The target is a PqqD family protein from Streptosporangiales, possibly one domain of a longer chain, and the binder is a nanobody. Every structure and binding outcome described here is a computational prediction, and none comes from an assay.

Target sequence: MDLQHFPIREKEVRAYRVDGKTILFRYLDRYQTNEVGGFIVARCDARHTVDDIVLSLMERYEIDRERALGAVTGFLRDMRAKGFLRLTDKNEA

Starting nanobody: QVQLQESGGGSVQAGGSLTLSCAASGYTSNIGTMGWFRQAPGKENEGVAAILIFLDLTTYADSVKGRFTISRDNAKDTVYLRMNSLKPEDTAIYYCASGYKFTLRREKYDYWGQGTQVTVSS

This is the structural model for those sequences.
Amino acid sequence: MDLQHFPIREKEVRAYRVDGKTILFRYLDRYQTNEVGGFIVARCDARHTVDDIVLSLMERYEIDRERALGAVTGFLRDMRAKGFLRLTDKNEA
Amino acid sequence: QVQLQESGGGSVQAGGSLTLSCAASGYTSNIGTMGWFRQAPGKENEGVAAILIFLDLTTYADSVKGRFTISRDNAKDTVYLRMNSLKPEDTAIYYCASGYKFTLRREKYDYWGQGTQVTVSS
Repeated sequence: MDLQHFPIREKEVRAYRVDGKTILFRYLDRYQTNEVGGFIVARCDARHTVDDIVLSLMERYEIDRERALGAVTGFLRDMRAKGFLRLTDKNEA
Repeated sequence: QVQLQESGGGSVQAGGSLTLSCAASGYTSNIGTMGWFRQAPGKENEGVAAILIFLDLTTYADSVKGRFTISRDNAKDTVYLRMNSLKPEDTAIYYCASGYKFTLRREKYDYWGQGTQVTVSS
């Protein structure tokens, strides 16, 4: 996974926060994630690189880079496989 | 608005085992880290173990590594401290605490339980 790429939610995906959890909807498909997943999804906006999200997670929870990198890349890979986001090589507003 | 209640303390012979529980209630959706701390008479409160619930990451004080295990119940707002191979120097009041940061530094924890006594005799 290229750490300088920009994660972005697919256009049809909606995200809602409910009681500290984030629920992603794509048509009739839904996926619920925990607080960390919601933190990452909120930054899948084509304005943060993968590495930017890693650094943000390290600061928020005071975890080391290896652990933060594993958490972010694992989550992004899973959400991409589920069709909820894609990675782009350009900062898109 | 988070309430924490420890249980499972008691007396045991050296080499024995105990498991502590910490039940969280109230506004628990914002709890990120749960920690166990202990204070022996005349000593500073020290961090023992912590778990970052959202990632299941754990950390331990050097004095308890290999003997103590922190874990959680996904279905309940409960965290456990399994203590094996107990030593007299483990005698202390054990406190459960909650916060956000993955650390054993007590000042990073916002809510604290009332404590449970663990006594390890020779």

The target site includes the helical residues Glu35, Val36, Glu59, Arg60, Tyr61, Arg67 and Ala71, and the loop residues Asp19, Gly20, Asn34, Glu62 and Ile63. The starting nanobody meets it mainly through CDR2 and CDR3. Numbering runs sequentially along each chain, without an antibody numbering scheme. Mutations are always in the binder, and each variant is built on and compared with the reference, the best design so far.

What happens when the starting design takes S29F, L57G and F102Y together? The variant ranks far worse, and no reliable binding pose emerges. In the reference, Ser29 of CDR1 grazes the target's Asp19, Leu57 of CDR2 rests against Arg67, and Phe102 of CDR3 touches Ile63 while forming a backbone hydrogen bond with Tyr61. Glycine removes a side chain and the other mutations add bulk, but their effects cannot be separated.

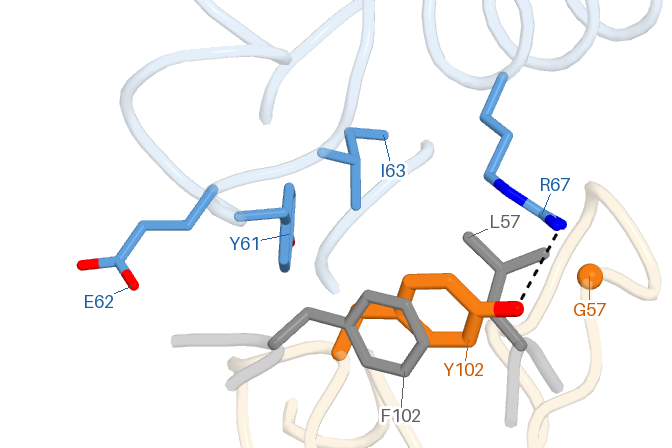
F102Y and L57G near the target's Tyr61, Ile63 and Arg67, with old side chains in gray, new ones in orange and target residues in blue. Throughout, dashed lines are the polar contacts of just the one model drawn; the text goes by what most predictions agree on, which may be fewer bonds.

How does F54L fare on its own? Predicted affinity is far lower, with no dependable pose. Phe54 of CDR2 lies against the target's Asn34, Glu35, Val36 and Tyr61, and its backbone hydrogen-bonds to Asn34. Leucine is also hydrophobic but smaller, so it may leave this surface poorly covered, at least with its present neighbors.

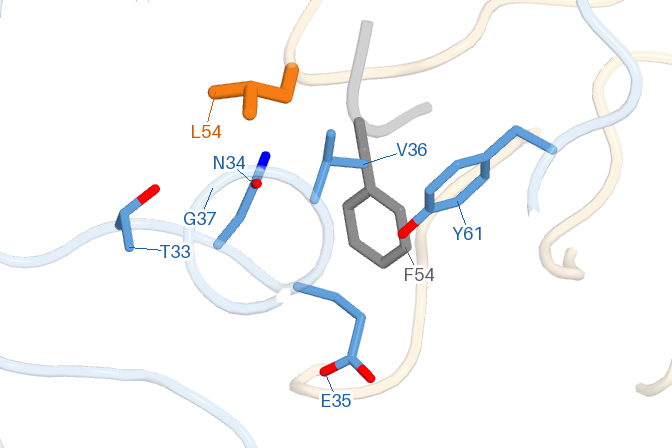
F54L beside the target's Asn34, Glu35, Val36 and Tyr61.

What do S29K, L57W and K101Y do in combination? They rank far worse and leave the binder's placement uncertain. The mutations put a charge near the target's Asp19 and a large ring near Arg67. They also replace Lys101 of CDR3, which lies along the target's Tyr61 and Glu62 and hydrogen-bonds to the backbone of Glu59 and Arg60. Tyrosine cannot mimic that flexible, charged donor, though any of the three could be responsible.

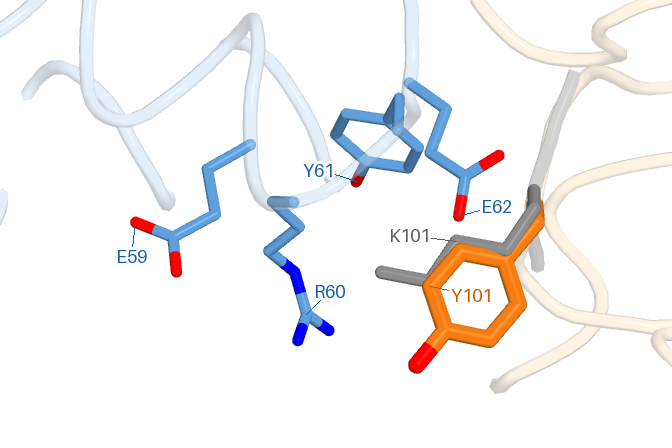
K101Y, laid onto the earlier design's pose, beside the target's Glu59, Arg60, Tyr61 and Glu62.

What follows from L52F, F54L and L57F, all in CDR2? Predicted affinity is higher, and this variant becomes the reference. Where Leu52 touched only the target's Tyr61, Phe52 spans Val36, Tyr61 and Ile63. Phe57 keeps the contact with Arg67 and adds Ile63. The pose shifts, bringing Leu54 against Val36, Ala71 and Phe75. The binder's Asn30 and Ile31 gain backbone hydrogen bonds to Glu35, and Ile53 gains one to Asn34, while Leu55 leaves Val36 and Lys108 loses its salt bridge to Glu62.

Since F54L alone ranks far worse, its effect evidently depends on context. The new rings plausibly cover enough hydrophobic surface to accommodate a smaller residue at 54, but no single mutation can claim the gain.

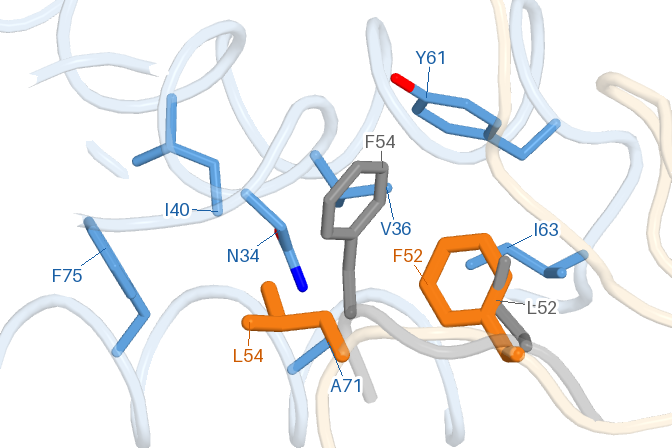
F54L and L52F, with the old binder laid onto the new pose, among the target's Val36, Tyr61, Ile63, Ala71 and Phe75.

What is the effect of F102H? The variant ranks far worse, and the model cannot settle on a complex. Phe102 now touches the target's Ile63 and Arg67, besides pairing with the backbone of Tyr61. Histidine could make the same backbone bond, so the likelier problem is that its smaller, more polar ring suits the greasy Ile63 poorly.

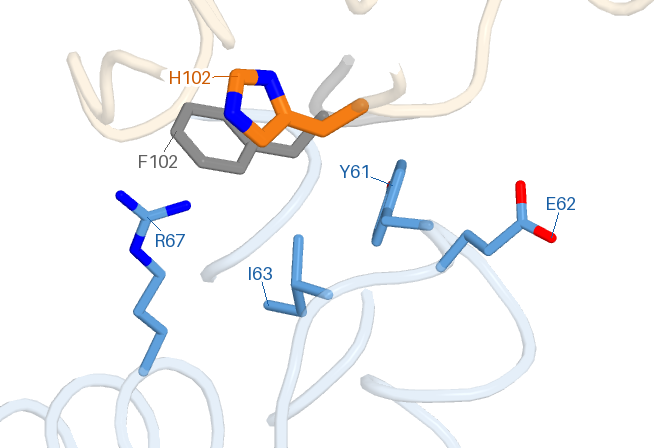
F102H near the target's Tyr61, Glu62, Ile63 and Arg67.

How does the design respond to F52E? Predicted affinity falls sharply, and no credible pose remains. Phe52 sits among the target's Val36, Tyr61 and Ile63. Glutamate would give up the ring's broad contact and bring a charge into largely nonpolar surroundings, where shedding its water is probably costly.

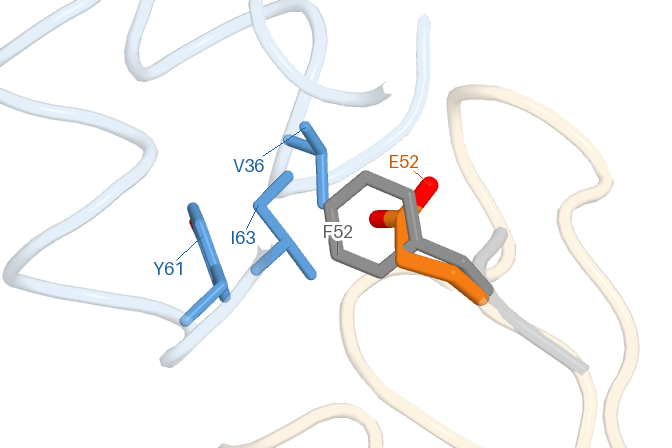
F52E, laid onto the earlier design's pose, among the target's Val36, Tyr61 and Ile63.

What does K108L in CDR3 change? The ranking is about the same, so the reference stays. Lys108 only brushes the target's Glu62 in this pose, and leucine makes no lasting contact. Elsewhere, the binder's Thr28 gains a backbone hydrogen bond with Asp19, and Tyr100 loses its hydrogen bond to Arg60. Position 108 seems to contribute little here.

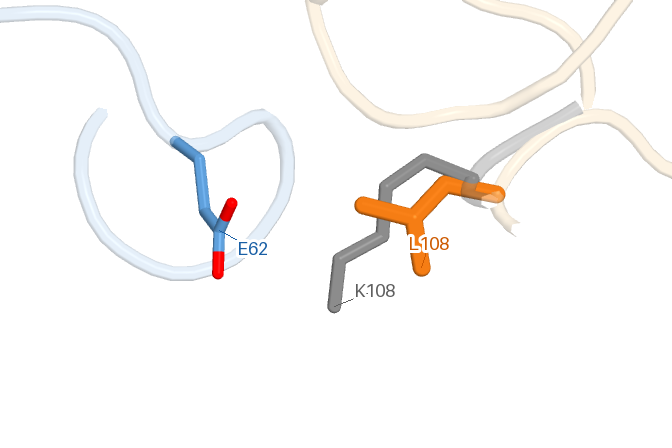
K108L near the target's Glu62.

Where does G32P in CDR1 leave the design? It ranks better and is carried forward. Gly32 is only in glancing contact with the target's Val36 and Tyr61, whereas the proline ring settles against Tyr61. The binder's Leu54 gains a contact and a backbone hydrogen bond with Asn34, and Lys108 recovers its salt bridge to Glu62, while the backbone bonds from residues 30, 31 and 53 disappear. Proline offers nonpolar surface to an aromatic ring and restricts a flexible loop, and either could explain the gain.

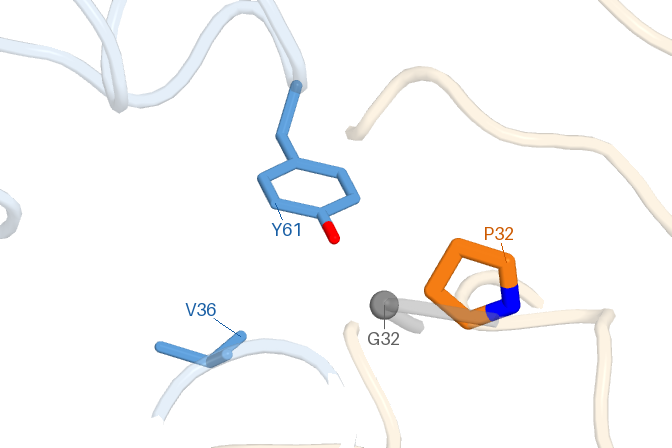
G32P beside the target's Val36 and Tyr61.

What comes of F57E? This variant ranks far worse and has no well-defined pose. Phe57 lies against the target's Ile63 and Arg67. A glutamate might in principle pair with the arginine, but the result suggests that nonpolar contact with Ile63 and the arginine's hydrocarbon stem matters more.

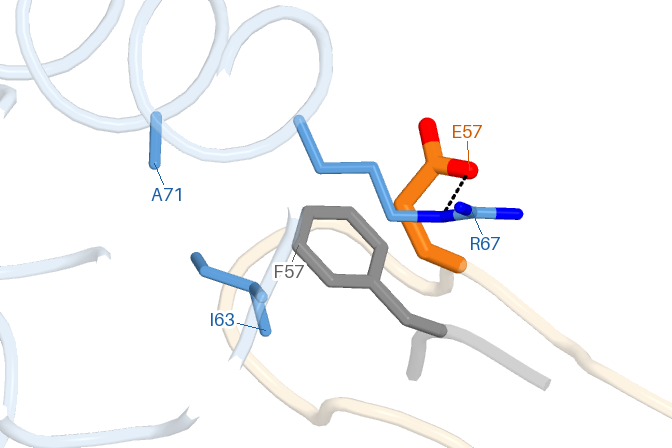
F57E near the target's Ile63, Arg67 and Ala71.

How do F57Q, T58D and K101Q perform together? Predicted affinity is much lower, and the docking becomes unreliable. Gln57 puts a polar group beside the target's Ile63, Asp58 adds a charge where the backbone of CDR2's Thr58 hydrogen-bonds to Arg67, and Gln101 removes the positive charge near the backbone of Glu59 and Arg60. The outcome fits a nonpolar preference at 57 without isolating it.

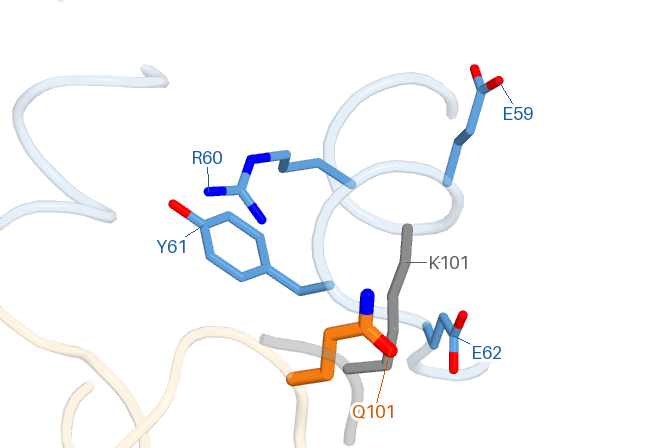
K101Q beside the target's Glu59, Arg60, Tyr61 and Glu62.

What about K101R alone? It ranks worse, and lysine is retained. Arginine keeps the contacts with the target's Tyr61 and Glu62 and the hydrogen bond to the backbone of Arg60, but loses the one to Glu59. It forms a salt bridge with Glu62 while the binder's Lys108 loses its own. Charge alone is apparently insufficient, and lysine's compact tip may fit the neighboring backbone oxygens better.

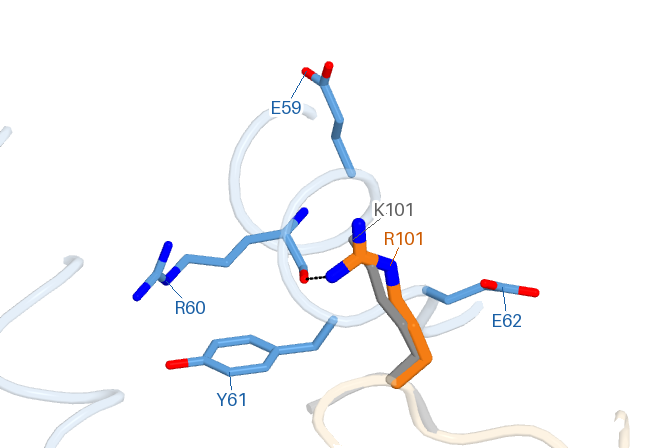
K101R alongside the target's Glu59, Arg60, Tyr61 and Glu62.

What results from L54F, F57N and K101G? The variant ranks far worse, with no trustworthy arrangement of the two proteins. Position 54 regains its original ring near the target's Asn34 and Val36, asparagine replaces the ring against Ile63 and Arg67, and glycine removes the side-chain contacts of Lys101. The last two are plausible causes, given the single mutations at those positions, but the blame cannot be assigned.

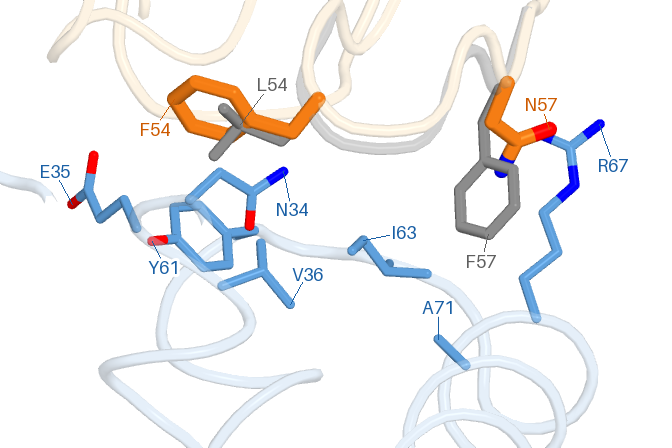
L54F and F57N, laid onto the earlier design's pose, near the target's Asn34, Val36, Ile63 and Arg67.

How does the set F52L, L54F and K101R compare? Its predicted affinity is far lower, and its pose is unresolved. Positions 52 and 54 revert to their starting residues, shrinking the side chain that spans the target's Val36, Tyr61 and Ile63 and enlarging the one by Asn34. K101R is already unfavorable alone, so the reversions may account for only part of the drop.

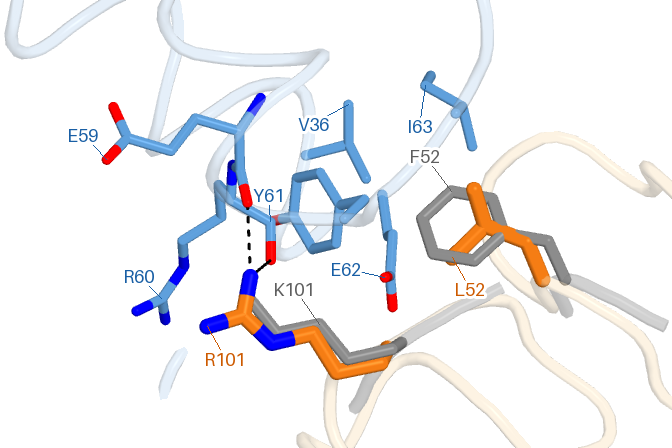
K101R and F52L near the target's Val36, Arg60, Tyr61, Glu62 and Ile63.

What does F52V do? It ranks far worse, yielding no convincing complex. Valine is nonpolar, but its short, branched side chain probably cannot bridge the target's Val36, Tyr61 and Ile63 as phenylalanine does. Taken with F52E, this suggests that position 52 needs reach as well as hydrophobicity.

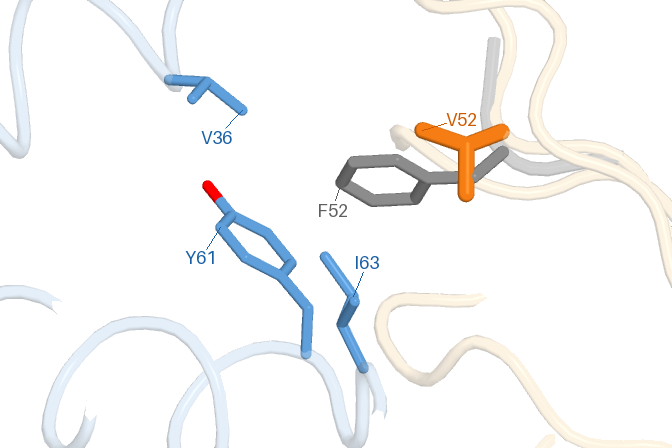
F52V, laid onto the earlier design's pose, among the target's Val36, Tyr61 and Ile63.

What happens with F52M, F102D and R105F? Predicted affinity drops steeply, and the binder finds no clear position. The mutations remove both the ring at 52 and the ring at 102, which share the target's Ile63, and eliminate the salt bridge from Arg105 of CDR3 to Glu62. Asp102 would also put a negative charge near Glu62. With so much altered, methionine itself cannot be judged.

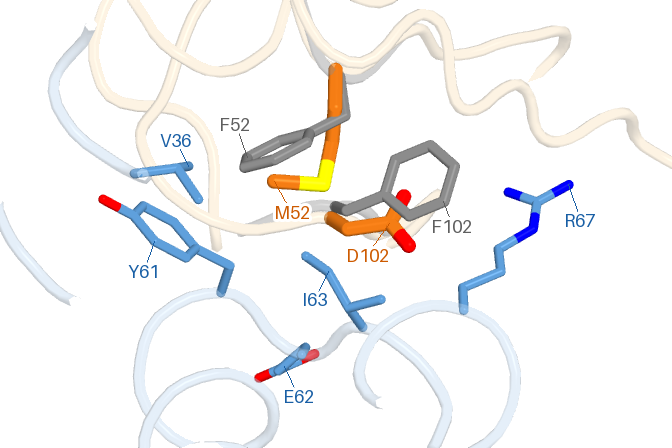
F102D and F52M, laid onto the earlier design's pose, near the target's Val36, Tyr61, Glu62 and Ile63.

How do L54F, F57L and Y100E fare as a group? Predicted affinity is essentially unchanged, and the reference stands. Phe54 keeps the backbone hydrogen bond to the target's Asn34 and touches Glu35 and Val36, while Leu57 preserves the contacts with Ile63 and Arg67. In CDR3, Glu100 trades tyrosine's contact with Tyr61 for a salt bridge to Arg60, and the binder's Lys101 comes close to the like charge of Arg60. Gains and losses may cancel, but these hydrophobic swaps at 54 and 57 are tolerated in this combination.

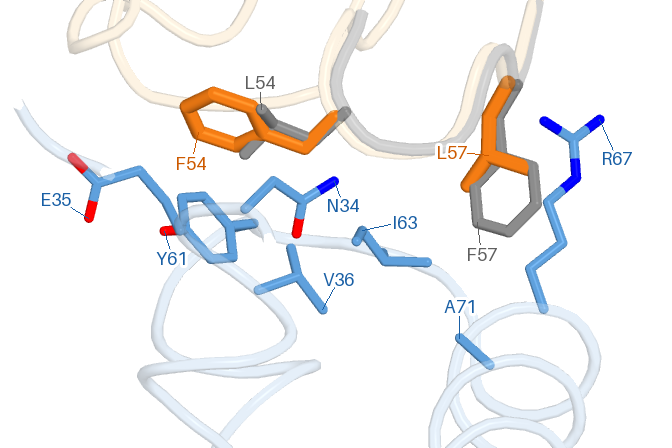
L54F and F57L near the target's Asn34, Glu35, Val36, Ile63 and Arg67.

What is the result of Y100Q? The variant ranks better and becomes the reference. Tyr100 rests on the target's Tyr61, whereas glutamine only skims Arg60 and Tyr61. The binder's Leu54 gains contact with Tyr61, and Lys101 approaches the positive charge of Arg60. Glutamine's own contacts do not explain the gain, although removing the bulky ring may let its neighbors seat better.

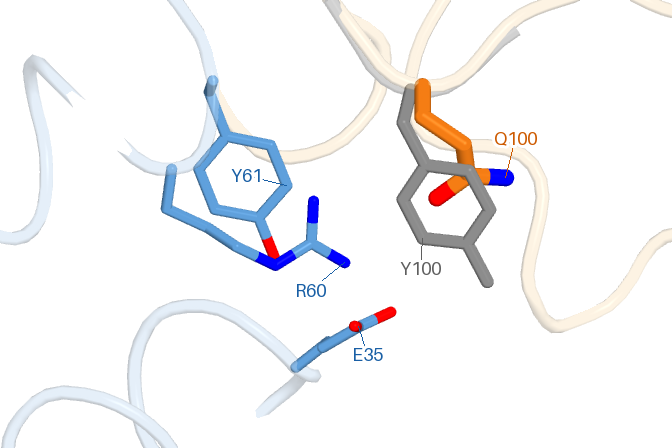
Y100Q near the target's Glu35, Arg60 and Tyr61.

And what does Q100H bring? Predicted affinity is far lower. Histidine hydrogen-bonds to the target's Glu35 in place of glutamine's light contacts. In CDR1, Ser29 gains a hydrogen bond to Lys21, and Asn30 touches Gly20 and bonds to the backbone of Glu35. However, the binder's Leu54 loses its backbone bond to Asn34 and its contacts with Asn34 and Tyr61. The new polar contacts appear to draw the binder into a less favorable fit.

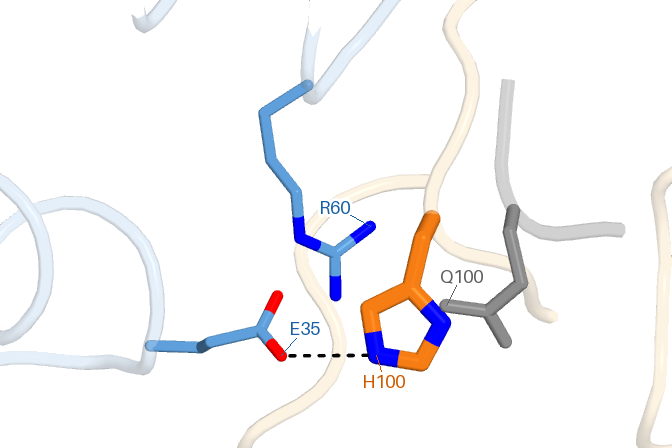
Q100H near the target's Glu35 and Arg60.

How does L55Y in CDR2 rank? It ranks worse, so leucine stays. Leu55 touches the target's Val36, and tyrosine keeps that contact while reaching Ala71, but the neighboring Leu54 loses Tyr61. The larger ring may nudge the loop away from a more valuable contact.

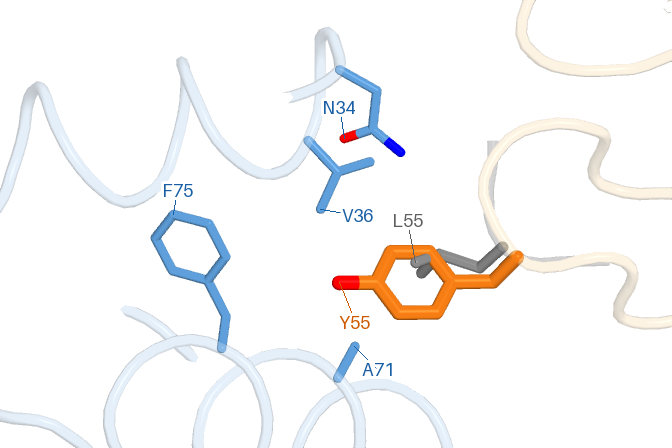
L55Y near the target's Asn34, Val36, Ala71 and Phe75.

The best design overall carries G32P, L52F, F54L, L57F and Y100Q. It ranks far better than the starting nanobody, and its interface is predicted with confidence.

Final nanobody: QVQLQESGGGSVQAGGSLTLSCAASGYTSNIPTMGWFRQAPGKENEGVAAIFILLDFTTYADSVKGRFTISRDNAKDTVYLRMNSLKPEDTAIYYCASGQKFTLRREKYDYWGQGTQVTVSS

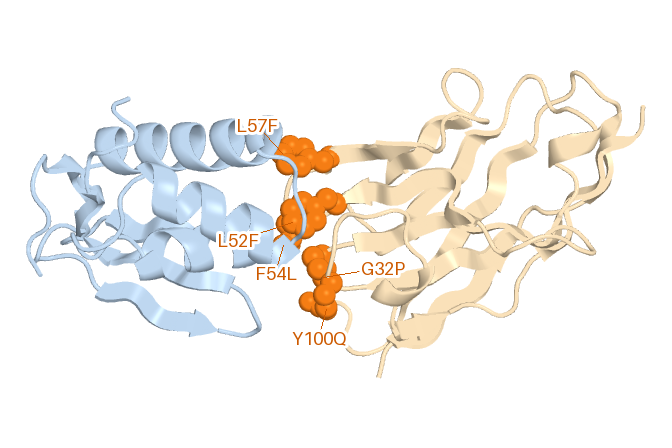
The whole final complex, with the target in pale blue, the binder in pale orange and the side chains that differ from the start as orange spheres.

The predictions favor a binder that covers the target's Val36, Tyr61 and Ile63, and the neighboring Arg67, with well-fitted nonpolar side chains. Phenylalanine is preferred at binder positions 52 and 102, proline at 32 and leucine at 55. Positions 54 and 57 take leucine or phenylalanine, depending on their neighbors. Around this patch, the favored design has backbone hydrogen bonds from 54 to Asn34, from 58 to Arg67 and from 102 to Tyr61, with Lys101 reaching the backbone of Glu59 and Arg60. Arg105 and Lys108 pair with Glu62, although Arg105 is never tested alone and Lys108 is dispensable in an earlier pose. Position 100 does best with glutamine, which makes little contact.

The predictions argue against acidic residues at 52 or 57, a short side chain at 52, histidine at 100 or 102, arginine at 101 and tyrosine at 55. An added hydrogen bond or salt bridge is no assurance of higher predicted affinity, especially when it comes at the expense of contacts around the target's Tyr61.